# An antibody Fv against a Caulobacteraceae response regulator

The target, a response regulator: MRIPSILVIEDEALVALDLEFTLEEMGWSVAGSLGGVGQALAWLDREPCPDAALLDVNLGGETVFPVAKALAARRIPFAFATGYADMVARSDFSAAPTLIKPVDRDLLKQVLDGLLGKPAGAA

The starting Fv: VH: QVQLQQSGAELVKPGASVKLSCTPSGFTILFHDMQWVKQRPEQGLEWIGRILPLTGNTKYDPKFQGKATITADTSSNTAYLQLSSLTSEDTAVYYCASYSIFNFFGPAMDYWGQGTTVTVSS VL: DIEMTQSPSSLGVSVGEKVTMSCKSSQNLYNPALEQNALAWYQQKPGQSPKLLIYWASNRFSGVPDRFTGTGSGTDFTLTISSVKAEDLAVYYCQQYKSSPHTFGAGTKLELK

Backbone model:
Amino acid sequence: MRIPSILVIEDEALVALDLEFTLEEMGWSVAGSLGGVGQALAWLDREPCPDAALLDVNLGGETVFPVAKALAARRIPFAFATGYADMVARSDFSAAPTLIKPVDRDLLKQVLDGLLGKPAGAA
Amino acid sequence: QVQLQQSGAELVKPGASVKLSCTPSGFTILFHDMQWVKQRPEQGLEWIGRILPLTGNTKYDPKFQGKATITADTSSNTAYLQLSSLTSEDTAVYYCASYSIFNFFGPAMDYWGQGTTVTVSS
Amino acid sequence: DIEMTQSPSSLGVSVGEKVTMSCKSSQNLYNPALEQNALAWYQQKPGQSPKLLIYWASNRFSGVPDRFTGTGSGTDFTLTISSVKAEDLAVYYCQQYKSSPHTFGAGTKLELK
């Protein structure tokens, strides 16, 4: 069984490290952990597609939405994990899964399973 | 097959309130946008509103503000529609419908309940 | 609110005919981030719940026969049935999901001549 890979977009270093540790405990491989929009877009152009992505909305004064668009174009499932849920609700990505920080571990696991297509639709 | 199971028909008097329920089999409502739709024969389908239990966020059509209250209880895996101050205009079939927030379909509703008939009569 | 206008309100057809029905929105339904138009088509047969036919204006839902085609963009959308079967006799609704409230059109009833 292949280990699922995930791209993490988070500009706060300590938050990113905690998230990487949590994801690895849950059996994910962190394919990349990036803090900026330009870095993420370049990464997506040169690296194999991850199985999913987890995005914080605010990346040091810019928003992650260009990365979300690039992920959608590549059909890579993603969720937001953010303190800025209102920004997602007003965006073109309002239907995307959104977790409000601080993220509950059991809820994160369920969202990650959903991104891999494990909800009732798979049955 | 996976369906949204709705509560039974209601015969109620004007001015009363009624609370309709919608319980899926085979999935949790937590990750479904749970929606309610009214249908009178001559008016077709009317979107009432929605709740996403994951966030608790609700939205309503302004026509149903004050008339409809949508809630969800994740422990019983059930969404609810409460209709207050009933009049003859509220006589209709009420559908629950949903989509998974993980579906590529976007907000298009691929799950529908069987409908609940509410009849308001004196 | 985005108003959805369907025409005609009813349409009489013979089995085997090509059928076209219209759905127009008062506002542009294009989502530039997803590069999709936020419009769905539903089929409702007498005594049944609606069933999803088309999502994002042109994508057939699983199990929907290929005689059903959704086209259009922006504010003008069309559902076409290339060769009507008796089982297609229903009311067809469009719905926009660009912005809340997610409004339906009034429906087009397809019935036999």

Binder residues carry H: or L: for heavy or light chain, and unprefixed residues are the target's, all numbered sequentially along each chain. Every structure and binding outcome here was computed, with no measured affinity behind it.

The starting site had two parts. The heavy chain covered a largely nonpolar helical face, including Leu107, Val111 and Leu115, along with Pro97. The light chain met a loop at Asp92 and Phe93. Each trial modified the best design so far, the parent.

## The light chain and the Asp92 loop

Trial 1 combined H:isoleucine 101 to tyrosine with L:alanine 33 to valine. With these in place, predicted binding fell sharply. H:Ile101 had rested on Pro97, and L:Ala33 on Asp92 and Phe93. The variant had no reliable pose, so crowding by the larger side chains was only a guess.

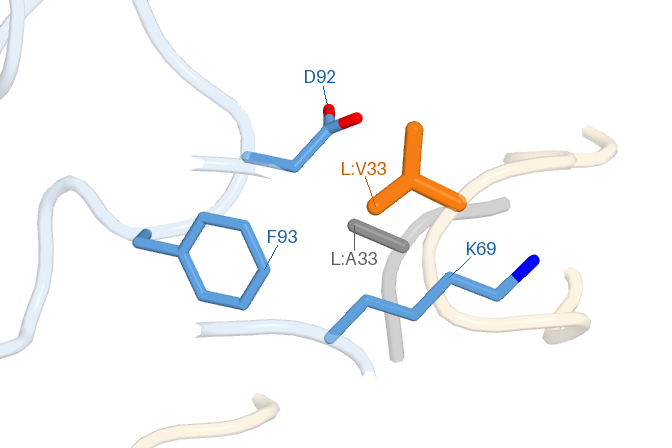
L:alanine 33 to valine, with the old side chain gray, the new one orange, and the target's Lys69, Asp92 and Phe93 blue. Each close-up shows one of several predicted models, with close polar atoms joined by dashes; the text follows the consensus of the predictions, so the two can differ.

In trial 2, the binder was modified through L:asparagine 31 to arginine and L:alanine 33 to valine, and its predicted affinity dropped steeply. L:Asn31 had hydrogen-bonded to the backbone of Asp92. Arginine might have paired with that acid, but no trustworthy complex emerged. Valine was common to both setbacks, though never tested alone.

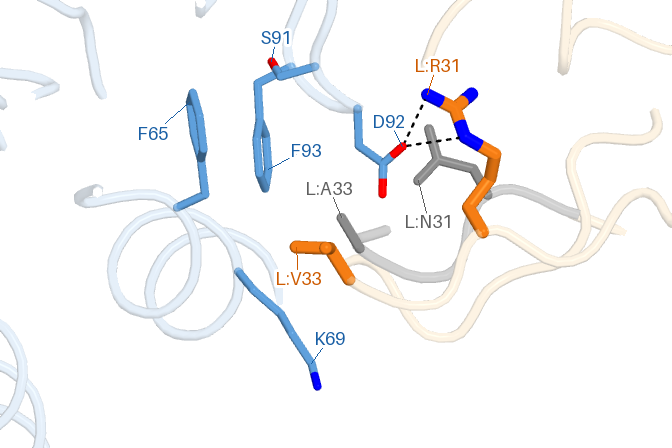
L:asparagine 31 to arginine and L:alanine 33 to valine, near Lys69, Asp92 and Phe93.

Trial 3 paired H:glycine 56 to arginine with L:lysine 98 to arginine, which seemed favorable to modelled binding. H:Arg56, like the glycine, made no lasting contact. L:Arg98 formed a salt bridge with Asp92 that lysine had lacked, perhaps through its longer reach and broader charged group. Both substitutions entered the parent.

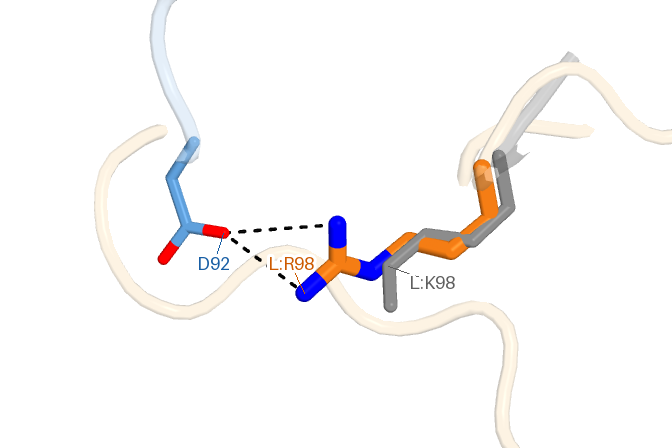
L:lysine 98 to arginine, beside Asp92.

## The helical face and Phe93

Trial 4 changed H:phenylalanine 31 to glutamine, H:phenylalanine 102 to asparagine, H:phenylalanine 104 to aspartate and L:leucine 34 to arginine. The takeaway: predicted binding deteriorated badly. H:Phe31 had covered Leu107, Gln110 and Val111; H:Phe102, Pro97, Val111, Gly114 and Leu115; and L:Leu34, Phe93. H:Phe104 had no stable partner. The variant could not be placed confidently, plausibly because so much nonpolar surface had turned polar.

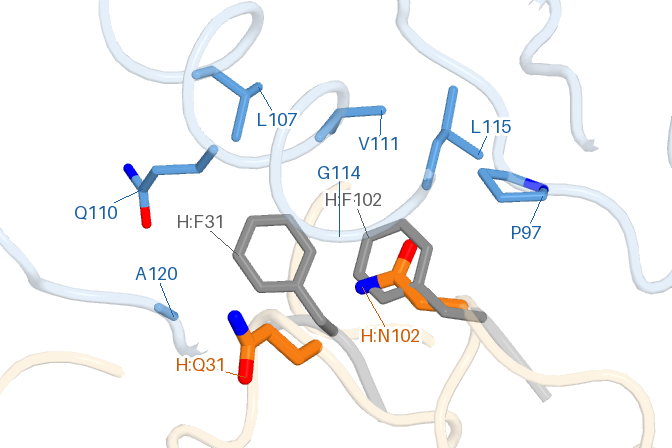
H:phenylalanine 102 to asparagine and H:phenylalanine 31 to glutamine, overlaid on the earlier pose near Pro97, Leu107, Val111 and Leu115.

Trial 5 tried H:phenylalanine 31 to histidine and L:leucine 34 to valine. Per the model, binding moved far below the parent's, and the pose became uncertain. Histidine offered the helix a more polar ring, while valine had less reach toward Phe93. Either could have loosened the packing.

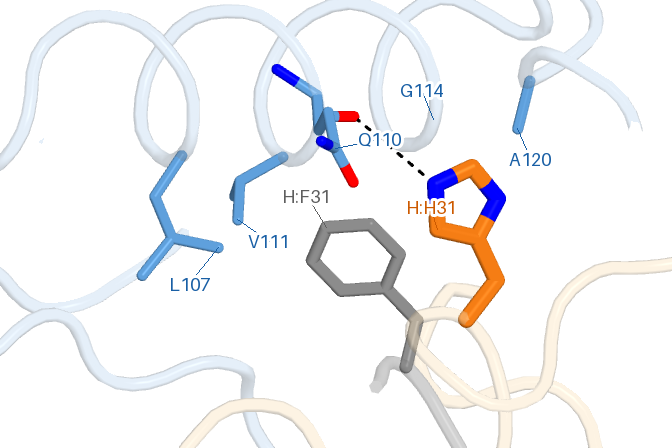
H:phenylalanine 31 to histidine, near Leu107, Gln110 and Val111.

Trial 6 brought H:leucine 52 to isoleucine and L:leucine 34 to phenylalanine. Honestly, this mutant looked like an improvement in predicted binding. L:Phe34 kept Phe93 and added Ala72, suggesting that a broad ring could span both. H:Ile52 grazed Ser94, where leucine had held no contact, and H:Tyr99 settled against Ala95. The pair was carried forward.

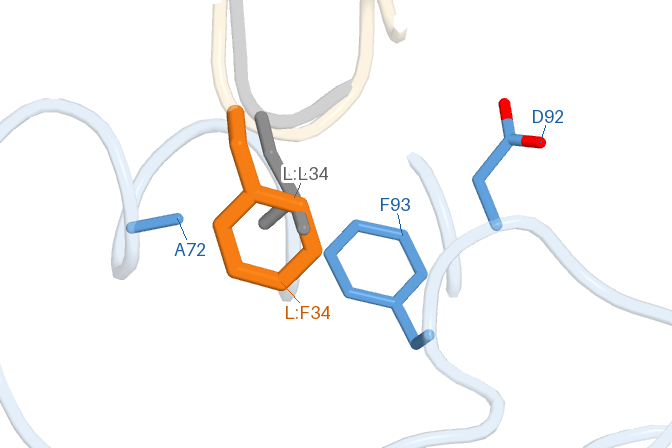
L:leucine 34 to phenylalanine, with Ala72, Asp92 and Phe93.

## The heavy-chain loops and their light-chain neighbors

Trial 7 made four substitutions: H:leucine 54 to glutamine, H:asparagine 57 to phenylalanine, H:phenylalanine 102 to histidine and L:arginine 98 to asparagine. With these, computed binding plunged, leaving no dependable pose. H:Asn57 had only skimmed the target, but the others had supplied packing on Leu107, the patch around Val111 and the Asp92 salt bridge. Blame could not be divided.

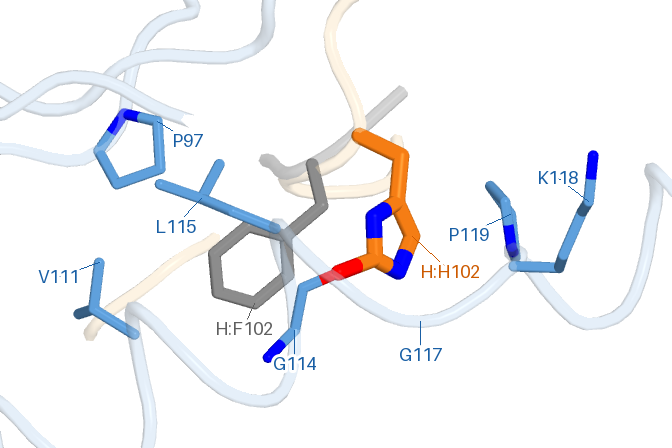
H:phenylalanine 102 to histidine, near Pro97, Val111, Gly114 and Leu115.

Through H:phenylalanine 31 to isoleucine and H:glycine 106 to aspartate, trial 8 greatly lowered predicted affinity. Isoleucine kept the ring's contact with Ala120 but lost Leu107, Gln110 and Val111, and H:Tyr99 left Ala95. H:Asp106 gained a salt bridge to Arg75, and H:Phe105 reached Ile76 and Pro77, apparently without compensating. Hydrophobicity alone might not have sufficed against the helix.

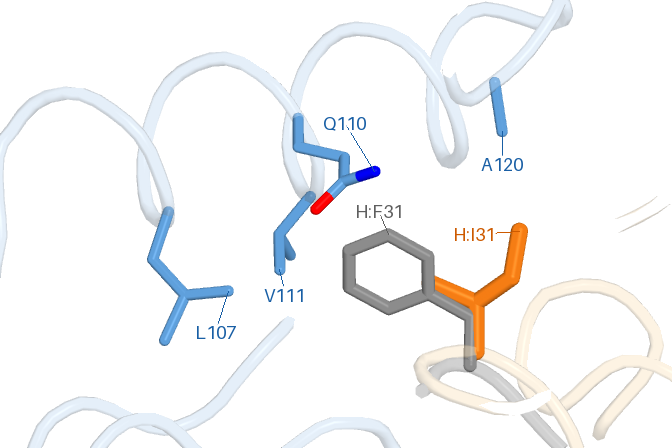
H:phenylalanine 31 to isoleucine, with Leu107, Gln110, Val111 and Ala120.

In trial 9, H:proline 107 to tyrosine with L:phenylalanine 34 to arginine seemed strongly unfavorable to modelled binding. Where proline had brushed Ala95, tyrosine packed against it and hydrogen-bonded to the Asp92 backbone. However, L:Arg34 held only Phe93, losing Ala72, and L:Asn31 lost its packing on Asp92. A charged side chain probably suited this nonpolar spot poorly.

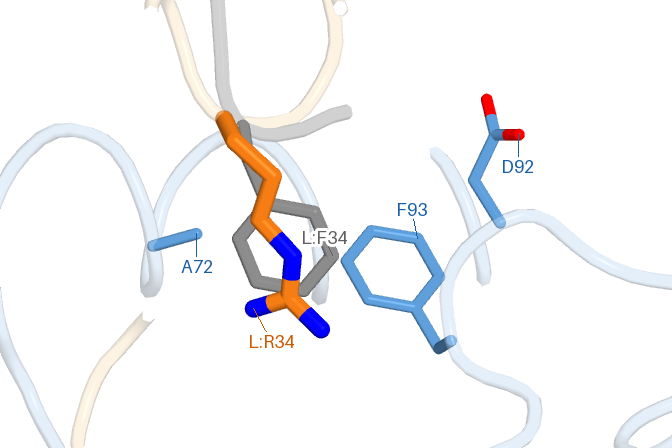
L:phenylalanine 34 to arginine, with Ala72, Asp92 and Phe93.

Trial 10 took H:threonine 28 to histidine and L:alanine 33 to arginine. The upshot was much weaker predicted binding, with no convincing pose. H:Thr28 had merely grazed Ala120, whereas L:Ala33 had sat against Asp92 and Phe93. As with valine, there may have been too little room.

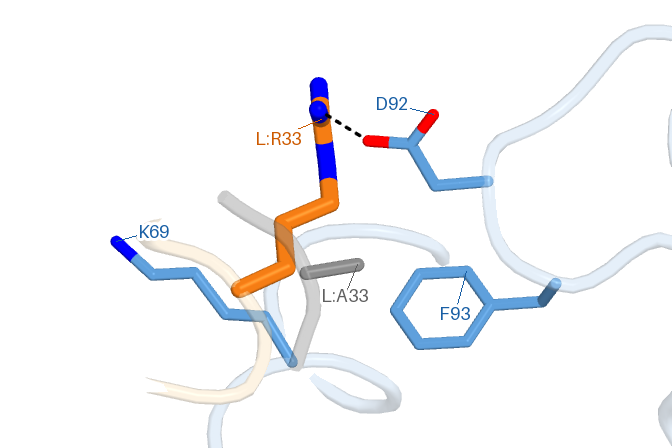
L:alanine 33 to arginine, near Lys69, Asp92 and Phe93.

## CDR-H3 and the surface around Phe78

Trial 11 changed only H:phenylalanine 105 to methionine, and per the model, binding moved upward. The ring had found no consistent partner, but methionine lay against Ala72 and Phe78. Its flexible chain presumably fitted where a rigid ring could not. This gain belonged to one substitution, which joined the parent.

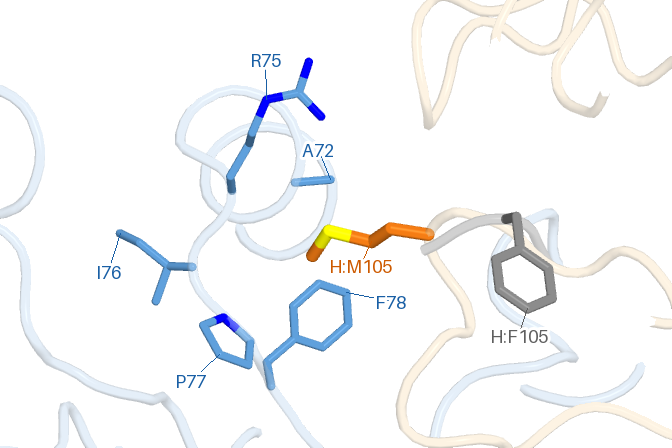
H:phenylalanine 105 to methionine, with the old binder overlaid on the new pose near Ala72, Arg75 and Phe78.

Trial 12 combined H:phenylalanine 102 to proline with L:phenylalanine 34 to methionine. Frankly, the prediction looked like a long step backward. The rings had covered the Val111 patch and the Ala72–Phe93 pair, and without them no pose was secure. Proline might also have distorted the loop.

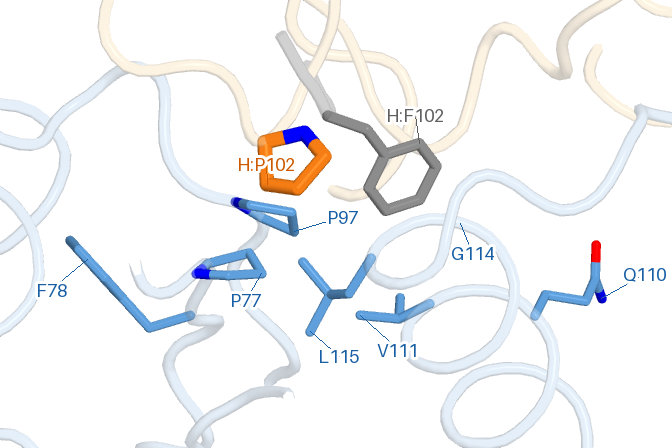
H:phenylalanine 102 to proline, near Pro97, Val111, Gly114 and Leu115.

With H:phenylalanine 31 to asparagine and H:phenylalanine 104 to leucine in trial 13, predicted binding fell heavily. Asparagine traded the helix packing for a hydrogen bond to Gln110. H:Phe104 had by now settled on Phe78, Ala95, Ala96 and Pro97, but leucine touched only Arg75, and H:Met105 lost Ala72. Scattered new contacts with Ala120, Val111 and Lys69 apparently could not replace two seated rings.

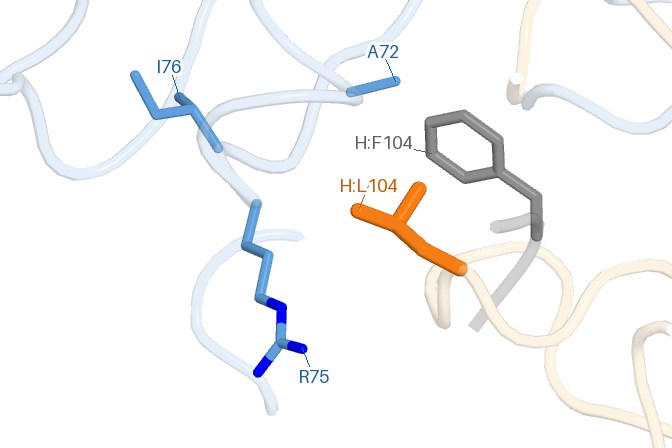
H:phenylalanine 104 to leucine, with the old binder overlaid on the new pose near Ala72, Arg75 and Ile76.

## CDR-H2 and the target backbone

Trial 14 modified the binder through H:histidine 32 to glutamine, H:threonine 55 to asparagine, H:asparagine 57 to aspartate and L:asparagine 31 to serine, and predicted affinity rose. H:Asn55 kept threonine's packing on Thr98 and added hydrogen bonds to the backbone of Ser94, Ala96 and Thr98. Its amide, both donor and acceptor, was the likeliest contributor, though never isolated. H:Asp57 remained peripheral, while H:Gln32 and L:Ser31 held no steady contacts. H:Leu54 gained Thr98 and Val111, and H:Ile52 replaced H:Tyr99 on Ala95. All four were kept.

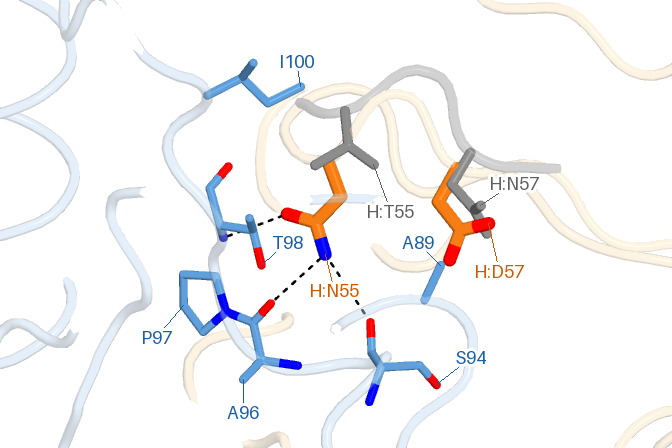
H:threonine 55 to asparagine and H:asparagine 57 to aspartate, near Ala89, Ser94, Ala96 and Thr98.

## What this target wanted

Trial 14 gave the best design, with a confidently modelled interface and far better predicted binding than the start.

Its sequence: VH: QVQLQQSGAELVKPGASVKLSCTPSGFTILFQDMQWVKQRPEQGLEWIGRIIPLNRDTKYDPKFQGKATITADTSSNTAYLQLSSLTSEDTAVYYCASYSIFNFMGPAMDYWGQGTTVTVSS VL: DIEMTQSPSSLGVSVGEKVTMSCKSSQNLYSPAFEQNALAWYQQKPGQSPKLLIYWASNRFSGVPDRFTGTGSGTDFTLTISSVKAEDLAVYYCQQYRSSPHTFGAGTKLELK

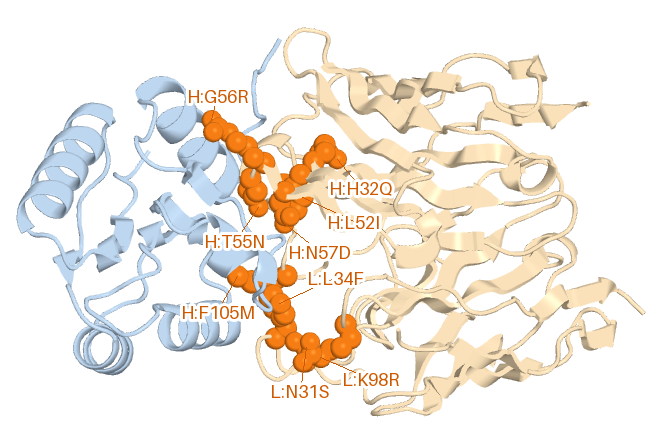
The final complex, with the target pale blue, the binder pale orange and side chains differing from the start as orange spheres.

The predictions favored a nonpolar core: H:Phe31, H:Phe102 and H:Leu54 against the helical face, H:Ile101 on Pro97, H:Phe104 and flexible H:Met105 around Phe78, and L:Phe34 spanning Ala72 and Phe93. Around it, they favored an amide at H:55 for the target's backbone, arginine at L:98 for Asp92, and a small alanine at L:33.

They disfavored enlarging L:Ala33, putting charge at L:34, or replacing the rings at H:31, H:102 and H:104, although those changes always came with others. A new salt bridge or hydrogen bond never rescued a variant that had given up aromatic packing.